# Side-chain substitutions in a minibinder for ribosomal protein uS15

The target was small ribosomal subunit protein uS15 from Hyphomicrobiales.

Target sequence: MSITAERKTALMQEHATKAGDTGSPEVQVAILTERITNLTEHFKTHKKDNHSRRGLLKLVSTRRSLLDYVKDRDPARYRAIIERLGIRR

Starting binder sequence: SNEENIEDLREFANALRIVFDSDLAPISTVALNFARIFVFEEGGFSEETQEEARKLLDEFEERIGEIELDPDKIREQLISILLRIIDILAAA

Predicted starting complex, target first:
């Protein structure tokens, strides 16, 4: 994975909806977004890394599915996540 | 294999449909770089197929540079071009 354990912990703390939150959509989307960004940067210098490329595609799909789930159940929560993370449109 | 690479291109087309505007240029650039390697280096395609795909790949690259002007319109154009490349390569 393209994220350190220390960074993952920081993202959990920053995006938690309450103390100890390690699995909420807010935390999960934040971690996925960081991984997507890191992999996209990775490809500037590793253009032939097929395994990481397929990983990137999976992360994009997983993030969309989670956000779609949140949007369907709680549109206000969805908008808050999108706005907080800068995931515009 | 070529079949796996074609499926990866289809997955990029799906990704372009669902990514947010802020990710459109980076993800499209990854797709373009992969597609060029596949077309010219790894796929074993004829010169005729490579030239046909090259025209579309050049157009794809030009549209990436235009994303900020109209993200919604350019997204659709990028997806359309990628699907056309896929059709050419799948038929080869």
């Amino acid at each position: 994975m393209s994220i350190t354990a220390e960074r993952k912990t920081a993202l959990m703390q920053e995006h938690a909806t309450k103390a100890g939150d390690t699995g909420s959509p807010e935390v999960q989307v934040a971690i996925l977004t960081e991984r997507i960004t890191n992999l996209t940067e990775h490809f500037k210098t590793h253009k032939k890394d097929n395994h990481s490329r397929r990983g990137l595609l999976k992360l994009v799909s997983t993030r969309r599915s989670l956000l779609d789930y949140v949007k369907d159940r709680d549109p206000a929560r969805y908008r808050a996540i999108i706005e907080r993370l800068g995931i515009r449109r | 294999s070529n079949e796996e690479n074609i499926e990866d291109l289809r997955e990029f087309a799906n990704a372009l449909r669902i990514v947010f505007d802020s990710d459109l240029a980076p993800i499209s650039t990854v797709a373009l770089n992969f597609a060029r390697i596949f077309v010219f280096e790894e796929g074993g395609f004829s010169e005729e197929t490579q030239e046909e795909a090259r025209k579309l790949l050049d157009e794809f690259e030009e549209r990436i540079g235009e994303i900020e002007l109209d993200p919604d319109k350019i997204r659709e154009q990028l997806i359309s071009i990628l699907l056309r490349i896929i059709d050419i390569l799948a038929a080869a």

Every structure and change in binding described here was predicted by computation, and none was measured.

## Design 1: Ile37Asn

Ile37Asn, in the binder's second helix, was predicted to be harmless. Isoleucine had rested against Lys47 and Lys48 in a target loop. Asparagine touched only Lys48, and binder Glu41 lost its salt bridge to that lysine, so the lost contacts appeared dispensable. The starting design remained the running best.

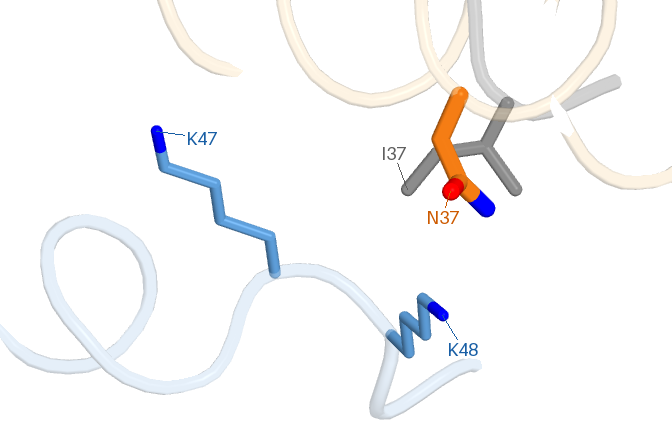
Ile37Asn beside target Lys47 and Lys48, with the old side chain in gray, the new one in orange and target residues in blue. Dashes in these pictures mark polar contacts in a single prediction; the text follows the consensus of the predictions, so the two can differ.

## Design 2: Arg75Gln

Predicted binding was essentially unchanged by Arg75Gln, in the binder's fourth helix. Neither side chain made lasting contact with the target. Binder Val19 slipped off target Val60 without evident cost, and the substitution was not kept.

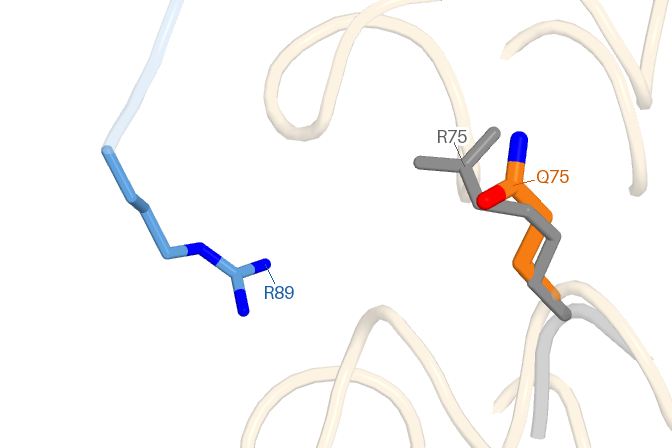
Arg75Gln, shown with target Arg89.

## Design 3: Gly44Asp

In a binder loop, Gly44Asp was predicted neither to boost nor to diminish binding. Like glycine, aspartate found no regular partner on the target, which probably explained why the added charge mattered little. Gly44 was retained.

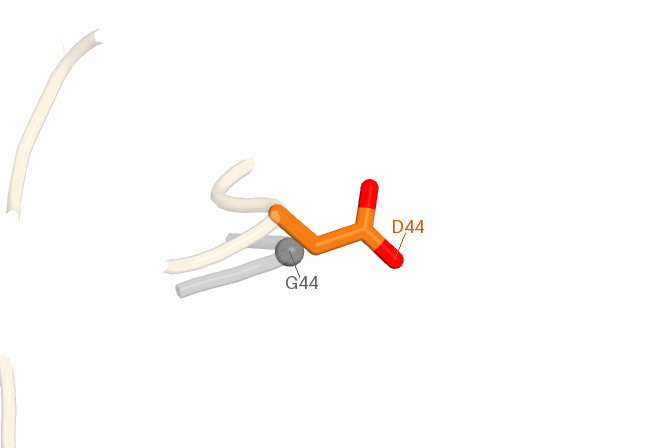
Gly44Asp, with no target residue near enough to show.

## Design 4: Ile18Glu

The first-helix substitution Ile18Glu was harmless in the prediction. Isoleucine had touched target Val60 and Arg64, with a backbone hydrogen bond to the latter. Glutamate still lay against Arg64, but lacked that bond and the Val60 contact, and approached the like charge of target Asp68. Elsewhere, binder Asp8 met target Leu57 while binder Val19 left Val60. These shifts did not readily explain the tolerance, and the running best stood.

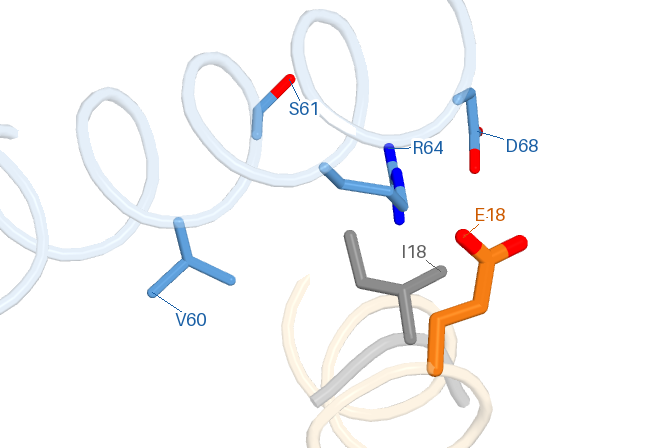
Ile18Glu among target Val60, Ser61, Arg64 and Asp68.

## Design 5: Phe20Tyr

Phe20Tyr, in the loop after the binder's first helix, was predicted to boost binding. The ring stayed against target Leu67, Ile87 and Arg88, but exchanged Arg63 and Ile82 for Arg64 and Arg89. Binder Val30 also reached target Thr40, and binder Arg75 drew near Arg89. An aromatic ring bearing a hydroxyl may have better suited this mixture of hydrophobic residues and arginines. This design became the running best.

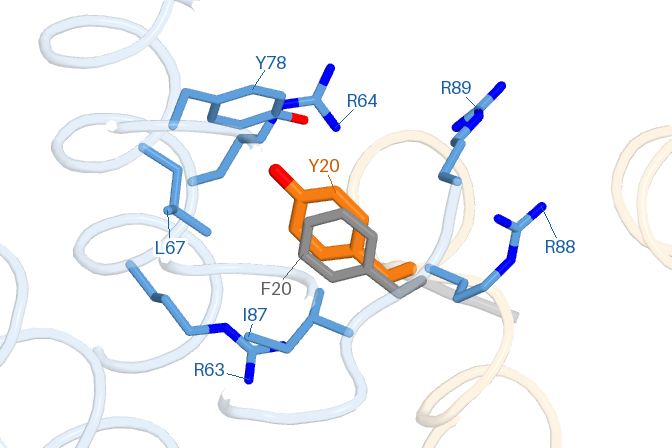
Phe20Tyr with target Arg63, Arg64, Leu67, Tyr78, Ile87, Arg88 and Arg89.

## Design 6: Glu4Lys

Reversing a charge in the binder's first helix with Glu4Lys was predicted to be harmless. In the running best, glutamate only grazed target Arg54, so there was probably little attraction to lose. Lysine lay alongside that arginine despite their shared charge, and was not carried forward.

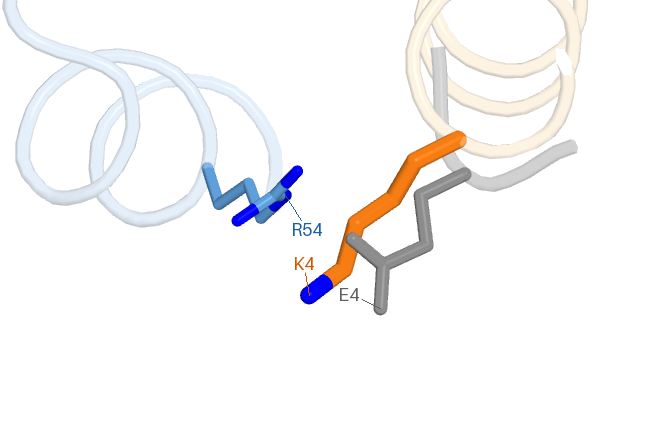
Glu4Lys next to target Arg54.

## Design 7: Arg75Met

Arg75Met was predicted to diminish binding sharply. Binder Arg75 had by now settled against target Arg89, so removing its charge might have relieved repulsion, yet the variant could not be placed reliably on the target. With no trustworthy new contacts, and with glutamine tolerated in the starting design, the cause remained unclear. Arginine stayed.

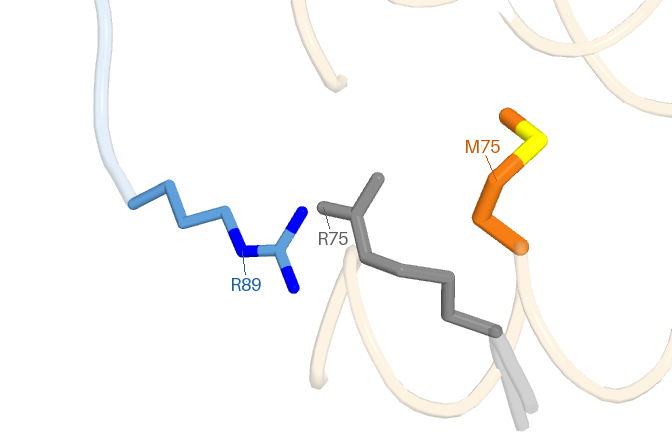
Arg75Met near target Arg89, with the variant superimposed on the earlier design's pose.

## Design 8: Ile27Leu

The prediction for Ile27Leu, in the binder's second helix, was a harmful effect. Both isomers touched target Leu56. Elsewhere, binder Ile18 lost target Val60, binder Ser22 met target Arg88, and binder Arg75 was no longer close to target Arg89. The altered branching may have disturbed how the binder was seated, and leucine was set aside.

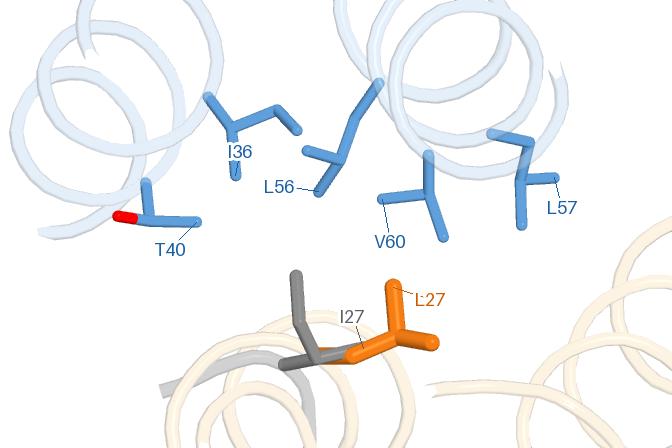
Ile27Leu with target Ile36, Thr40, Leu56, Leu57 and Val60.

## Design 9: Phe12Met

In the binder's first helix, Phe12Met was predicted to be helpful. Methionine preserved the ring's contacts with target Arg53 and Leu57, and binder Val30 now reached Arg53 too. A slimmer, flexible hydrophobic chain perhaps allowed a closer fit against this target helix. Met12 joined Tyr20 in the running best.

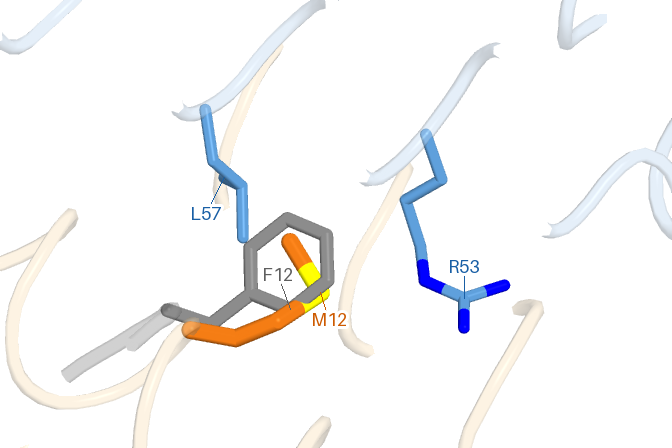
Phe12Met beside target Arg53 and Leu57.

## Design 10: Val19Thr

Val19Thr, in the loop beside binder Tyr20, boosted predicted binding. Valine had leaned on target Val60, whereas threonine merely brushed Val60, Arg63 and Arg89. Binder Ile27 also lost touch with target Leu56. The contacts did not account for the gain, though a small polar group may have suited the nearby arginines. Thr19 was carried forward.

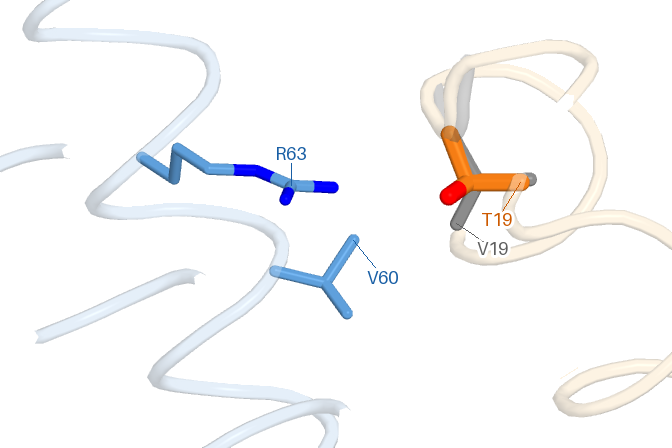
Val19Thr with target Val60 and Arg63.

## Design 11: Ile18Asp

Ile18Asp was predicted to be very harmful. The backbone hydrogen bond to target Arg64 survived, but isoleucine's contacts with target Val60 and Ser61 vanished, and renewed contact between binder Ile27 and target Leu56 did not compensate. Charge alone seemed an insufficient explanation, since the longer glutamate had been tolerated, albeit in the starting design. The running best kept Ile18.

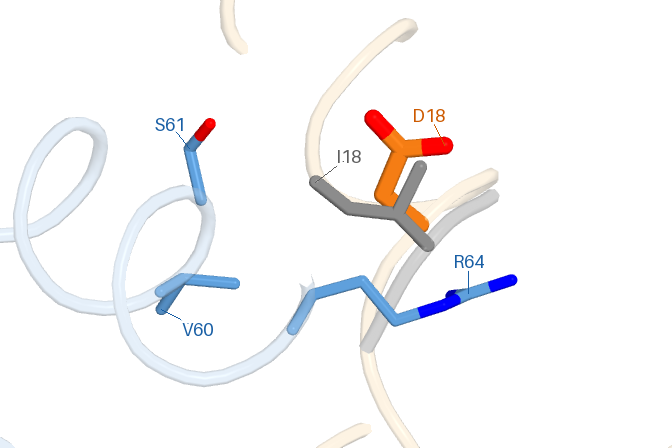
Ile18Asp facing target Val60, Ser61 and Arg64.

## Design 12: Ile18Tyr

At the same binder position, Ile18Tyr was expected to diminish binding. Tyrosine likewise held the backbone bond to target Arg64 while giving up Val60 and Ser61. A bulky ring apparently could not reproduce isoleucine's fit against this helix, and it was not adopted.

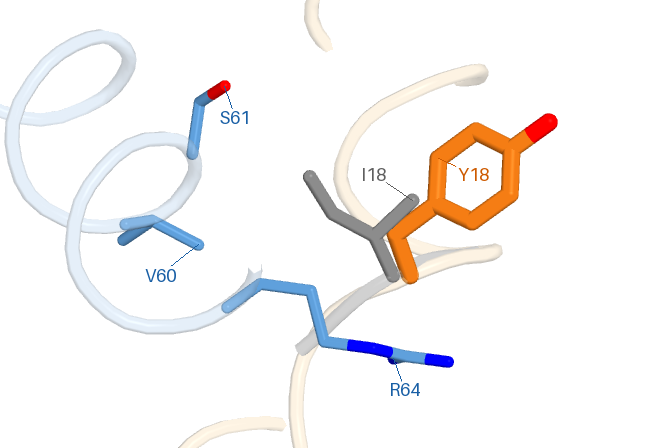
Ile18Tyr facing target Val60, Ser61 and Arg64.

## Design 13: Asp23Glu

Lengthening an acid in the binder's second helix with Asp23Glu was predicted to be harmful. Either residue formed a salt bridge with target Arg63. However, binder Tyr20 traded target Arg64 and Arg88 for Arg63, and binder Ile18 shifted from target Ser61 to Arg64. The extra methylene may have preserved the bridge at its neighbors' expense. Asp23 remained.

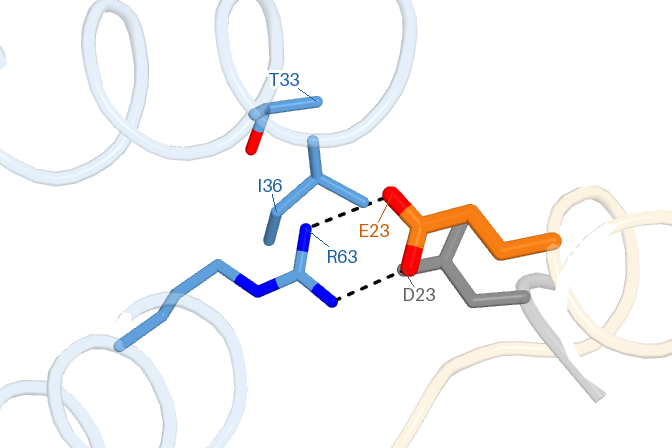
Asp23Glu with target Thr33, Ile36 and Arg63.

## Design 14: Phe34Gln

Phe34Gln, also in the binder's second helix, left predicted binding about level. Glutamine lay against target Arg53 as the ring had, and added a hydrogen bond to it. That bond possibly offset the lost aromatic surface, but the running best did not change.

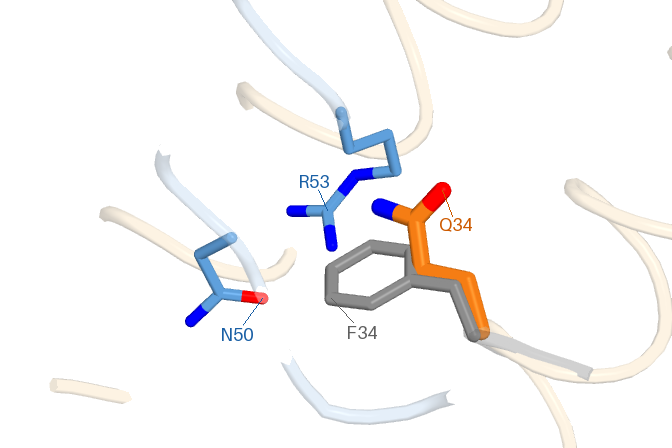
Phe34Gln near target Asn50 and Arg53.

## Design 15: Ile27Met

With Ile27Met, binding was predicted to diminish greatly. Isoleucine had only skimmed target Thr40 and Val60, while methionine made fuller contact with Leu56 and Val60. The contacts thus offered no clear explanation. Together with the leucine result, the outcome suggested a preference for isoleucine's compact, beta-branched shape, which was retained.

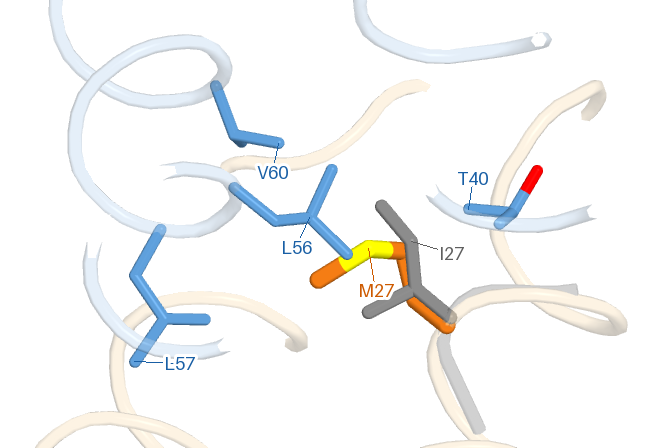
Ile27Met among target Thr40, Leu56, Leu57 and Val60.

## Design 16: Pro71Ile

Pro71Ile, in the binder's fourth helix, was predicted to be harmful. Neither residue consistently touched the target, but binder Ser22 lost a hydrogen bond to the backbone of target Arg88. Proline's rigidity may have supported the interface indirectly, and the substitution was dropped.

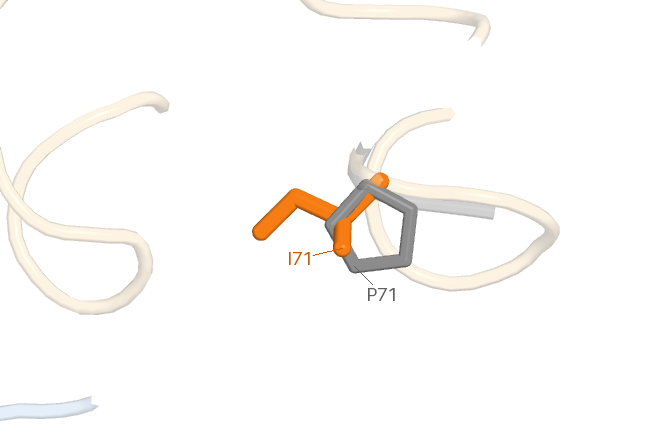
Pro71Ile, with no target residue close enough to appear.

## The final design

The best design overall combined Phe12Met, Val19Thr and Phe20Tyr. It was predicted to bind far better than the starting design, and its interface was modelled with confidence.

Final binder sequence: SNEENIEDLREMANALRITYDSDLAPISTVALNFARIFVFEEGGFSEETQEEARKLLDEFEERIGEIELDPDKIREQLISILLRIIDILAAA

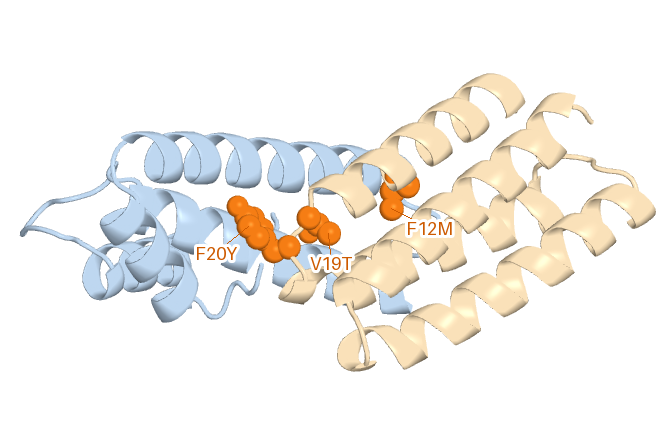
The whole final complex, with the target in pale blue, the binder in pale orange and side chains that differ from the start as orange spheres.

## What the predictions favored

The predictions favored hydrophobic contact with the target's helices, flanked by acids facing its basic residues. On the binder, this meant flexible Met12 against target Arg53 and Leu57, aliphatic Ile18 against target Val60 and Ser61, and Val30 against target Phe43, Arg53 and Leu56. The short acid Asp23 paired with target Arg63. Binder Asp8 bridged to target Arg53 and Arg54, and binder Glu41 to target Lys48, although Asp8, Val30 and Glu41 were never varied.

Near the target's arginine-rich tail, the preferred binder residues were a small polar threonine at 19 and an aromatic tyrosine at 20, followed by Asp21 and Ser22 making backbone hydrogen bonds to target Arg88. Binder positions 4, 34, 37 and 44 tolerated the substitutions tried.

The predictions argued against aspartate or tyrosine at binder position 18, a longer acid at 23, leucine or methionine at 27, isoleucine at 71 and methionine at 75. Keeping a salt bridge or adding contact was not enough to preserve predicted binding, and side-chain length and shape appeared to matter as well.